# Editing a minibinder against a Panacea domain protein

A tryptophan sat in a loop at the heart of this binding site, beside a leucine and just beyond a pair of glutamates. The target was an antitoxin SocA-like Panacea domain-containing protein from Mycoplasmopsis pullorum, and the binder was a helical miniprotein of 74 residues. All structures and binding effects here came from computation rather than measurement.

Target: MMTLREVSYSFQDLSIKLYDTKITLKKLSYLTYFYVKSYVLDYDLWPFPVAMKMNVDDFVITKLKSFYGLDNARRFKIKDPIEMKRVYSIFEEYGLWTEEALLEEIRREPWYTKISHLKSTNGLYYHVSKFDIKNALESQSTPEEIVPLYFIDDDEYTY

Starting binder: QRRRERREAYREFRKAVRVLIRAIIRGASGKGADEVIEKLRKLAAKLDGDIDPQFVQRILRRAEELVLQSRDDQ

Here is the predicted structure of the unmutated complex.
């Protein structure tokens, strides 16, 4: 079964191999959110155990800190070619964005309205659920916000 | 309208990146890459604040190396 560690290492590996650039823990958390969202939209299933939480200041996946900086020359590759394509598609869409732009995109999620009043960093976090992600798709269906994570014009895309 | 223009610029930016990265990975000829490099510079400027400049800088460096390698092979 695919793991959070494999997805996170795959994003980092792509960034290093394609752009010779390491991505930050914050950006890794944001990219992982969009991966999970894409997976839930396709399968109506959680891809792996992951605790995603947010307040007005930031979005975090606490478990990622346990792996971050320990991924030197690791070979935790996703074995499923469909899921590796999903990682690549998310990275192609979002990987070049700034942290600020990515966080603002997460703030556009309909479930963010549930937490917009949590103004303190006193350790108060909203825990994002699968149903938050699933209901956001169903309740906020505009073409720009539902555009598939892969792009139609990617006829030369290969992995 | 400004939002529409930025989305279009981003789509073109991604196309340019995809072309350069594909050439870099495959070790393809750098022929014509200088035109795509210049297009990428213009698009990155339009997208200031949304696109991480470190990534742009590294893409451009690798693409320029490919062009120089192509000249040496002739």
């Amino acid at each position: 079964m695919m793991t959070l560690r494999e997805v996170s290492y795959s994003f980092q590996d792509l960034s290093i191999k394609l752009y010779d650039t390491k991505i930050t823990l914050k950006k890794l958390s944001y990219l992982t959110y969009f991966y999970v969202k894409s997976y839930v939209l396709d399968y109506d299933l959680w891809p792996f155990p992951v605790a995603m939480k947010m307040n007005v200041d930031d979005f975090v996946i606490t478990k990622l800190k346990s792996f971050y900086g320990l991924d030197n020359a690791r070979r935790f590759k996703i074995k499923d070619p469909i899921e590796m394509k999903r990682v690549y598609s998310i990275f192609e869409e979002y990987g070049l964005w700034t942290e600020e732009a990515l966080l603002e995109e997460i703030r556009r999620e309909p479930w963010y309205t549930k937490i917009s009043h949590l103004k303190s960093t006193n350790g108060l976090y909203y825990h994002v659920s699968k149903f938050d992600i699933k209901n956001a798709l169903e309740s906020q269906s505009t073409p720009e916000e539902i555009v598939p994570l892969y792009f139609i014009d990617d006829d030369e895309y290969t992995y | 309208q400004r939002r529409r223009e930025r989305r279009e610029a981003y789509r073109e930016f991604r196309k340019a990146v995809r072309v350069l990265i594909r050439a870099i990975i495959r070790g393809a000829s750098g022929k014509g890459a200088d035109e795509v490099i210049e297009k990428l510079r213009k698009l990155a400027a339009k997208l200031d604040g949304d696109i991480d400049p470190q990534f742009v800088q590294r893409i451009l460096r690798r693409a320029e190396e490919l062009v120089l390698q192509s000249r040496d092979d002739q």

Each trial edited the best binder so far, called the template, and was compared with it.

## Trial 1: R14->A + I25->L + F55->L

In the binder's first helix, R14 formed a salt bridge with target E93 and I25 touched target L18. In its third, F55 rested on target Y19, T21 and L96. Predicted affinity fell, and the template stayed. No reliable pose emerged, so the loss could not be traced to any one edit.

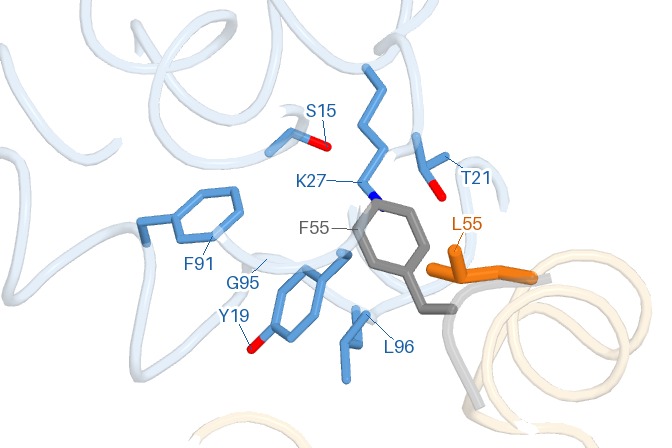
F55->L near target Y19, T21 and L96, with the old side chain gray, the new one orange and target residues blue. Each close-up shows one of several predicted models, with close polar atoms joined by dashes; only those that persist from model to model count as bonds in the text.

## Trial 2: I21->M + K42->E + D50->A

I21 lay against target Y19, K42 in the second helix had no lasting contact, and loop residue D50 made a backbone hydrogen bond with target T98. The modelled grip became far tighter, and this variant became the template.

The binder shifted, with M21 reaching both L18 and Y19 of the target and A50 keeping the backbone bond. Flexible methionine may have fitted that hydrophobic patch better, and removing D50's charge may have suited an acidic site, but neither edit was tested alone.

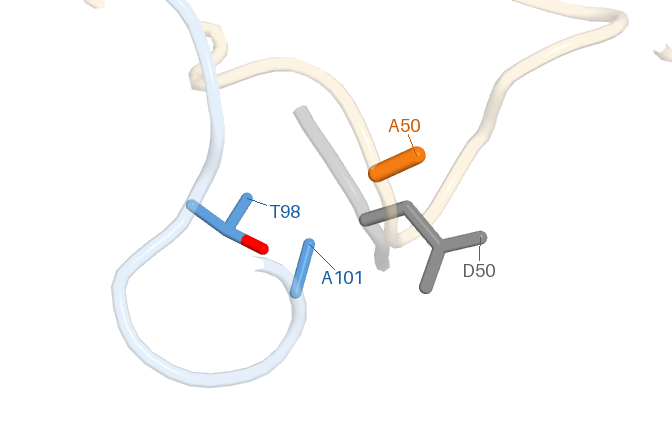
D50->A beside target T98 and A101.

## Trial 3: I25->V

I25 leaned on target L18. Predicted affinity hardly moved, and the template was kept. The shorter valine only grazed L18, and binder R58 lost its packing on target Y19, suggesting that these contacts contributed little.

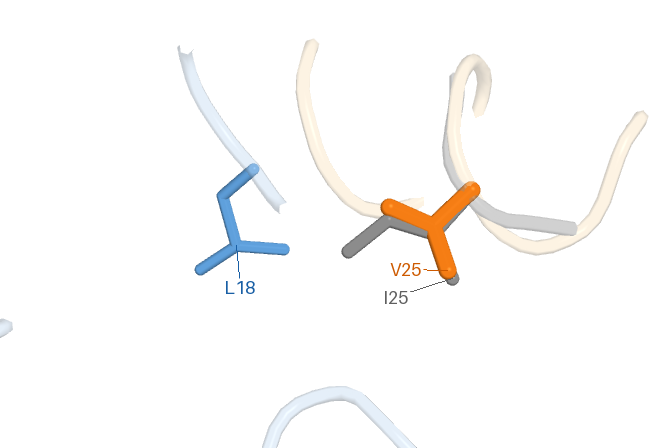
I25->V beside target L18.

## Trial 4: R11->M + M21->K + I51->R

R11, in the first helix, had no regular partner, M21 covered target L18 and Y19, and loop residue I51 brushed target L96, W97 and T98. The model indicated a much weaker interface, with no trustworthy pose, and the edits were dropped. Charging two hydrophobic positions was a plausible cause.

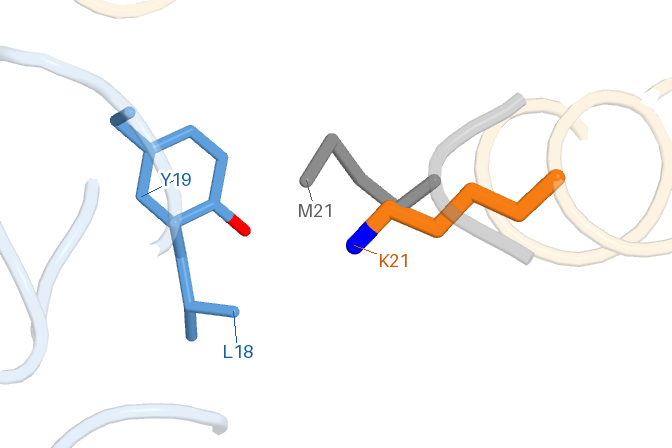
M21->K near target L18 and Y19.

## Trial 5: R7->G

R7, early in the first helix, made no sustained contact with the target. With glycine in place, the binder was predicted to outperform the template, and replaced it. G7 found no partner either, so the contacts did not explain the gain.

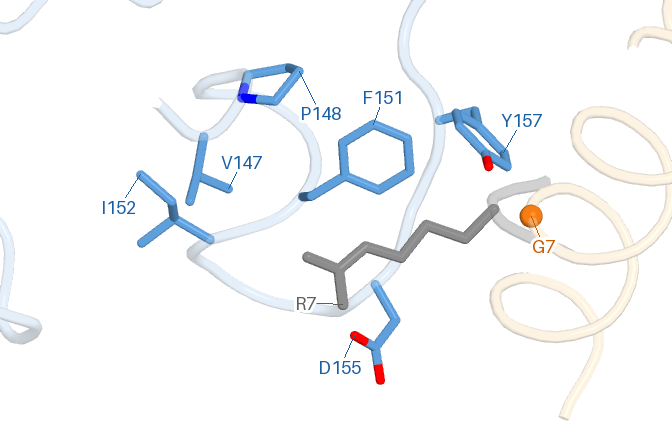
R7->G with target V147, P148, F151 and I152.

## Trial 6: R6->N + V17->L

R6 had no stable contact, while V17 sat against target L96. The computed verdict was strongly detrimental, with no dependable pose, and the template stood. The larger leucine may have crowded L96, though R6->N could also have contributed.

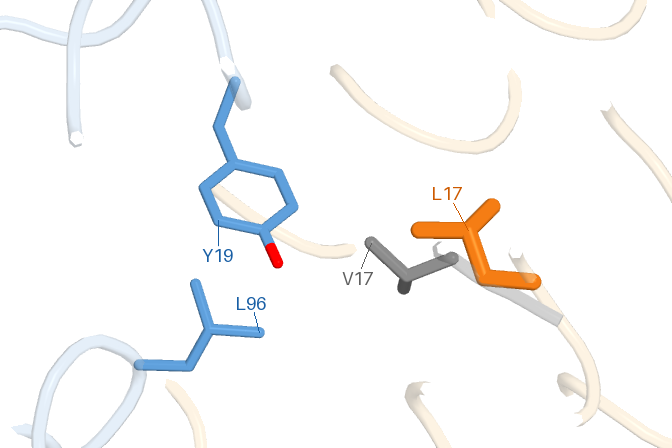
V17->L near target Y19 and L96.

## Trial 7: Y10->F + R11->F

Y10, in the first helix, hydrogen-bonded to target W97 and the E93 backbone, and lay against target W97 and F151. R11 skimmed F151. Predicted affinity declined, so neither edit was kept.

In the shifted pose, F10 retained only its packing on W97, F11 had no steady partner, and binder R6 approached target R108. That like-charge pairing or the loss of R11 may have been costly.

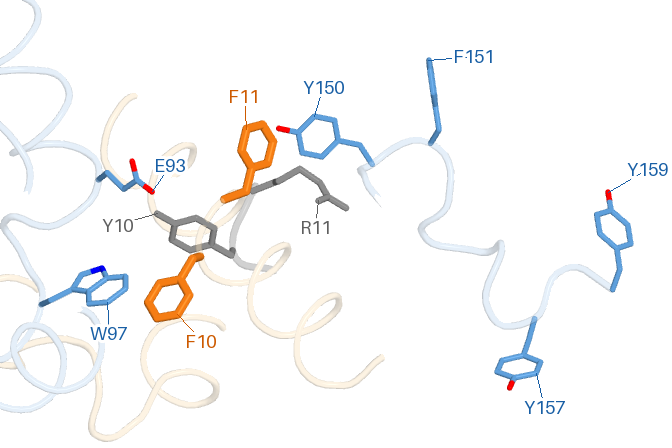
Y10->F + R11->F with target E93, W97 and F151.

## Trial 8: A50->F

A50 bonded to target T98 through its backbone. The modelled grip was about as tight as before, and alanine stayed. The pose moved, and F50 kept the bond while adding contact with target W97 and A101. This position apparently had room for a ring without needing one.

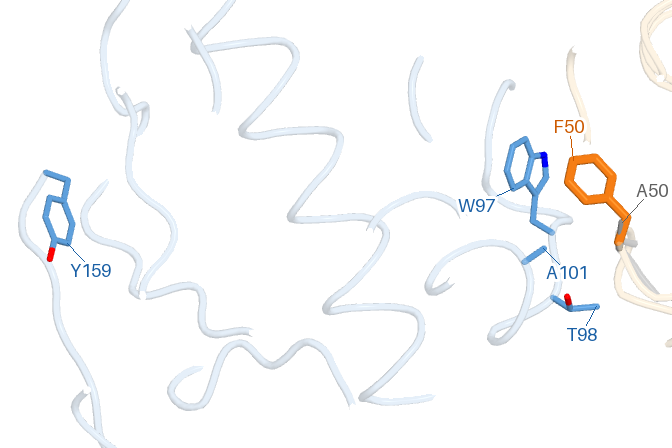
A50->F beside target W97, T98 and A101.

## Trial 9: R11->N + I51->V

R11 lightly touched target F151, as I51 did target L96, W97 and T98. Predicted affinity dropped steeply, and the template remained. No convincing pose was found, and those faint contacts did not account for so large a loss.

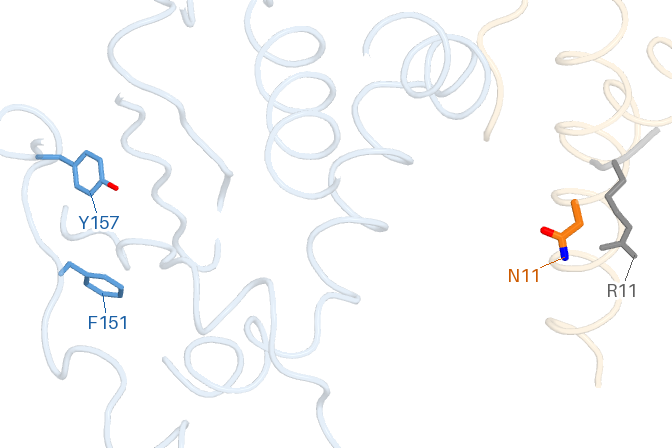
R11->N near target F151 and Y157.

## Trial 10: D52->E + R62->V

Loop residue D52 paired backbones with target L96, and R62, in the third helix, hydrogen-bonded to the backbone of target L18. The model indicated a greatly weakened interface without a reliable pose, and both edits were discarded. Valine cannot make that side-chain bond, and glutamate may have unsettled the binder's loop, but the effects were not separated.

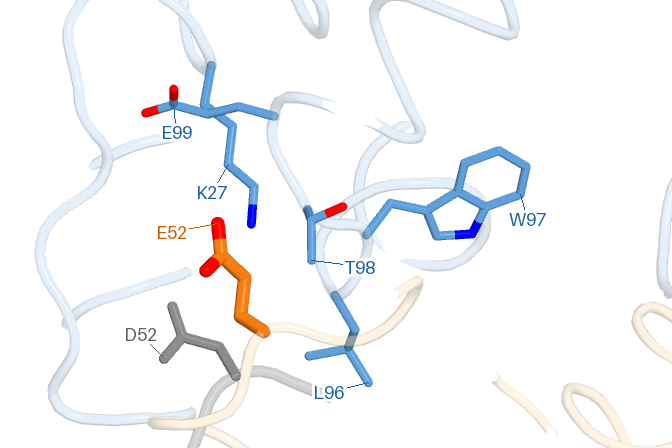
D52->E near target K27, L96, W97 and T98.

## Trial 11: I51->G

I51 made only glancing contact with target L96, W97 and T98. With glycine there, the binder was predicted to fall far short of the template, which stayed. The pose was uncertain. Isoleucine may have braced the binder's loop, positioning its neighbours for their backbone bonds, which would also fit the losses with arginine and valine here.

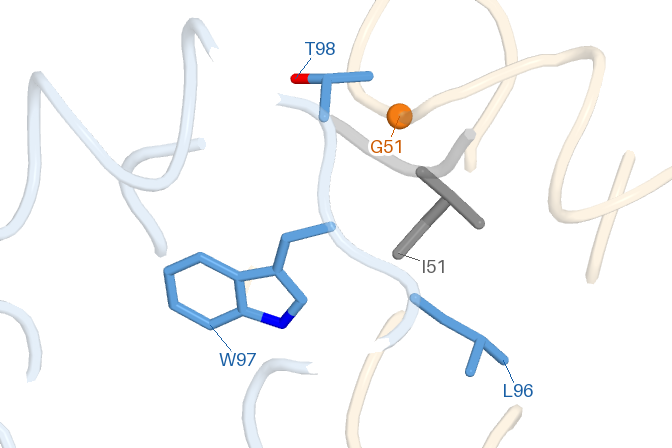
I51->G near target L96, W97 and T98.

## Trial 12: R11->E + R14->F + R58->K

R11 grazed target F151, R14 formed salt bridges with target E92 and E93, and R58, in the third helix, paired with target D20. The computed effect was severely harmful, leaving no credible pose, and the template was retained. Removing positive charge and adding negative charge probably suited this acidic surface poorly.

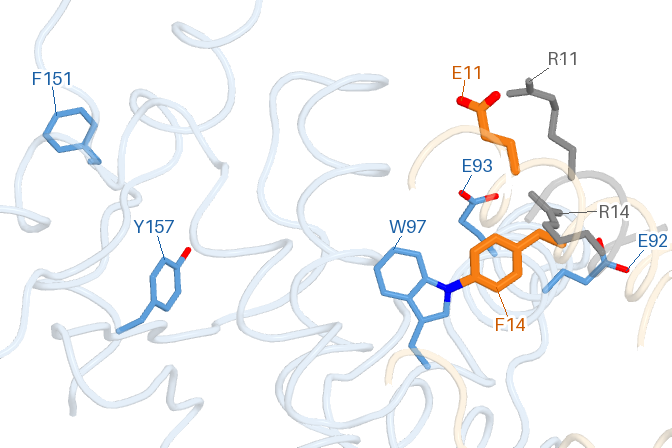
R14->F + R11->E near target E92, E93 and F151.

## Trial 13: R11->Q + R14->K

Again R11 lay lightly on target F151, while R14 engaged target E92 and E93. Predicted affinity fell sharply, and the edits were set aside. The model settled on no clear pose. Lysine preserved the charge at position 14, so arginine's shape or the loss of R11 may have mattered.

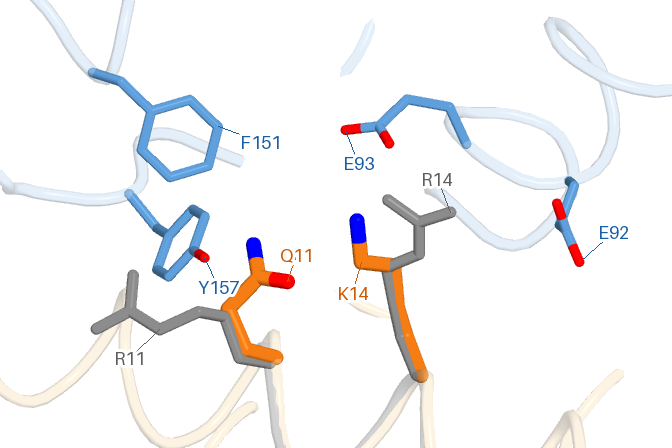
R14->K + R11->Q near target E92, E93 and F151.

## Trial 14: R3->A + G7->L + R62->K

R3, near the binder's N-terminus, formed a salt bridge with target D154, G7 had no steady contact, and R62 bonded to the target's L18 backbone. The modelled grip was essentially unchanged, and the template stayed.

A3 now touched target I152 and L7 touched target V147, while K62 only skirted target L18, Y19 and D20. The new hydrophobic contacts may have offset the lost polar ones.

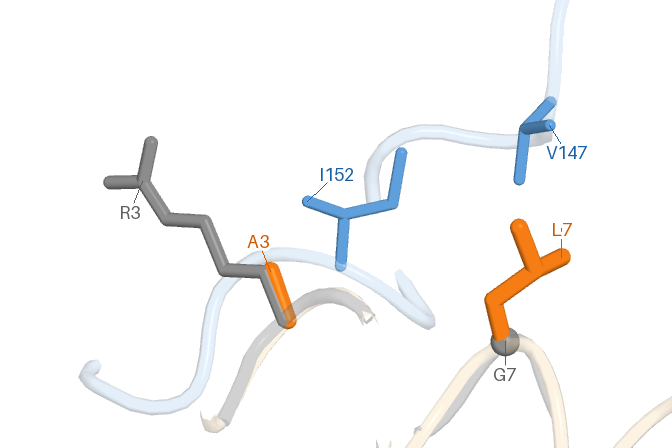
R3->A + G7->L beside target V147 and I152.

## Trial 15: G7->A + Y10->F

G7 lacked a partner, and Y10 made its hydrogen bonds to target E93 and W97. Predicted affinity stayed about level, and neither edit was adopted. The pose shifted, with A7 still unengaged and F10 resting on W97 alone. Tyrosine's hydroxyl therefore seemed dispensable, pointing toward R11->F as the cost in trial 7.

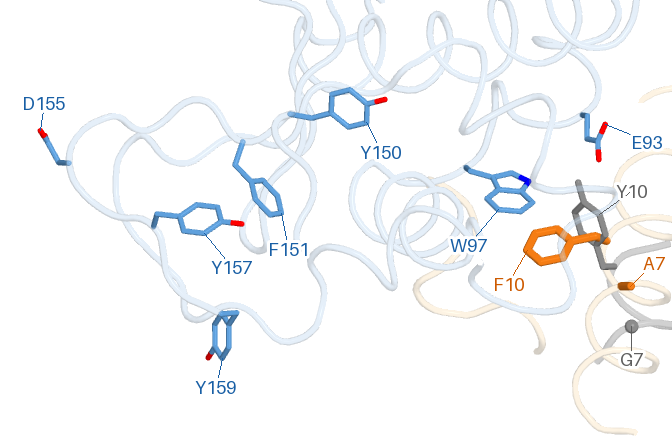
Y10->F + G7->A with target E93, W97 and F151.

## Trial 16: F13->W

F13, in the first helix, pressed against target L96. The model indicated a far weaker interface, and phenylalanine stayed. No secure pose emerged, but the larger indole ring probably overfilled the space around L96.

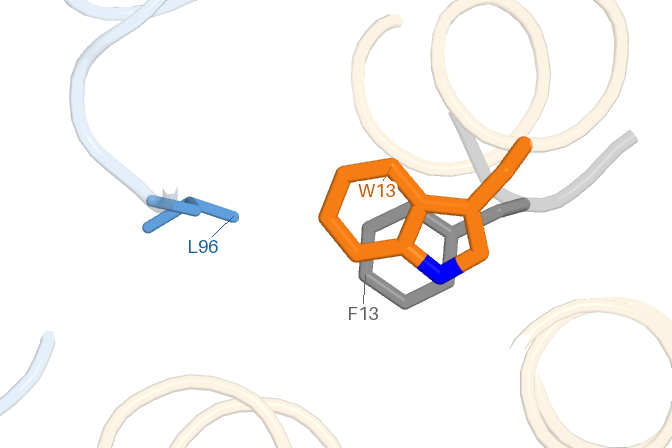
F13->W near target L96.

## Trial 17: Y10->R + F55->L

Y10 contacted target E93, W97 and F151, while F55 covered target Y19, T21 and L96. With both replaced, the binder was predicted to outperform the template by a wide margin, and succeeded it.

R10 formed salt bridges with target E93 and E105, hydrogen-bonded to Y94 and still lay on W97. L55 held target Y19 and L96. As the pose shifted, binder R14, V17 and R18 settled against target E92. Meanwhile M21 left target Y19, I25 left target L18, and G49 lost its backbone bond to target T98.

Arginine plausibly suited an aromatic ring flanked by acids, though the credit belonged to the pair of edits. F55->L, part of the loss in trial 1, was evidently acceptable here.

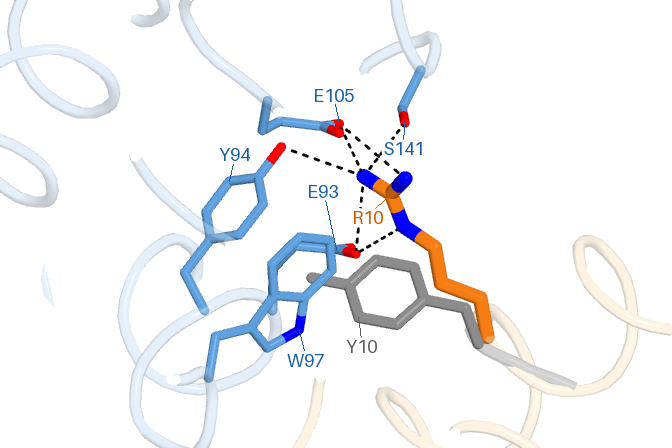
Y10->R with target E93, Y94, W97 and E105.

## Trial 18: R14->Q

R14 lay along target E92 and E93, forming a salt bridge with the latter. The computed effect was negligible, and arginine was kept. In a shifted pose, Q14 still packed on both glutamates. The salt bridge appeared expendable on this template, perhaps because R10 now also engaged E93.

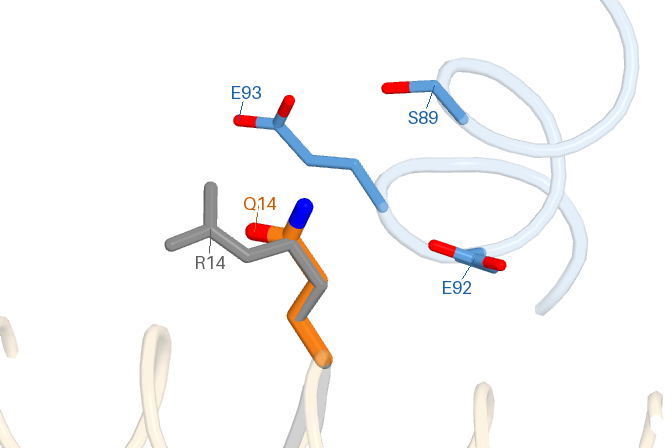
R14->Q beside target S89, E92 and E93.

## What the predictions favor

The best design came from trial 17 and carried R7->G + Y10->R + I21->M + K42->E + D50->A + F55->L. It had a confidently modelled interface and far better predicted binding than the start.

Final binder: QRRRERGEARREFRKAVRVLMRAIIRGASGKGADEVIEKLRELAAKLDGAIDPQLVQRILRRAEELVLQSRDDQ

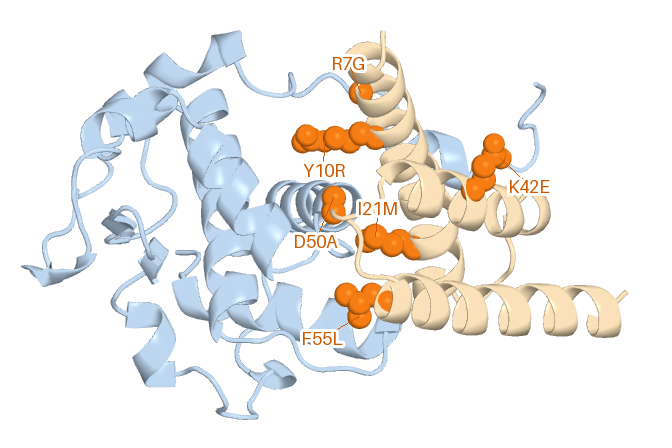
The final complex, with the target pale blue, the binder pale orange and side chains that differ from the start as orange spheres.

The predictions favored well-fitted hydrophobic side chains at binder F13, V17, L55 and I59 around target L96, with the last two also covering Y19. Binder M21, I24 and I25 extended that surface over target L14, L18, Y88 and F91. Target E92, E93 and E105 were met by binder R10, R14 and R18, although glutamine also served at position 14.

The binder's loop paired backbones with target T98 and L96 through positions 50 and 52, with alanine or phenylalanine acceptable at 50 and isoleucine preferred at 51. Binder R58 and R62 added hydrogen bonds to the backbone around target K17 to D20, and glycine was favored over arginine at position 7.

The clearest changes to avoid were tryptophan at 13 and glycine at 51. Leucine at 17, lysine at 21, glutamate at 52 and any replacement of R11 were also suspect, though each was tested only alongside other edits.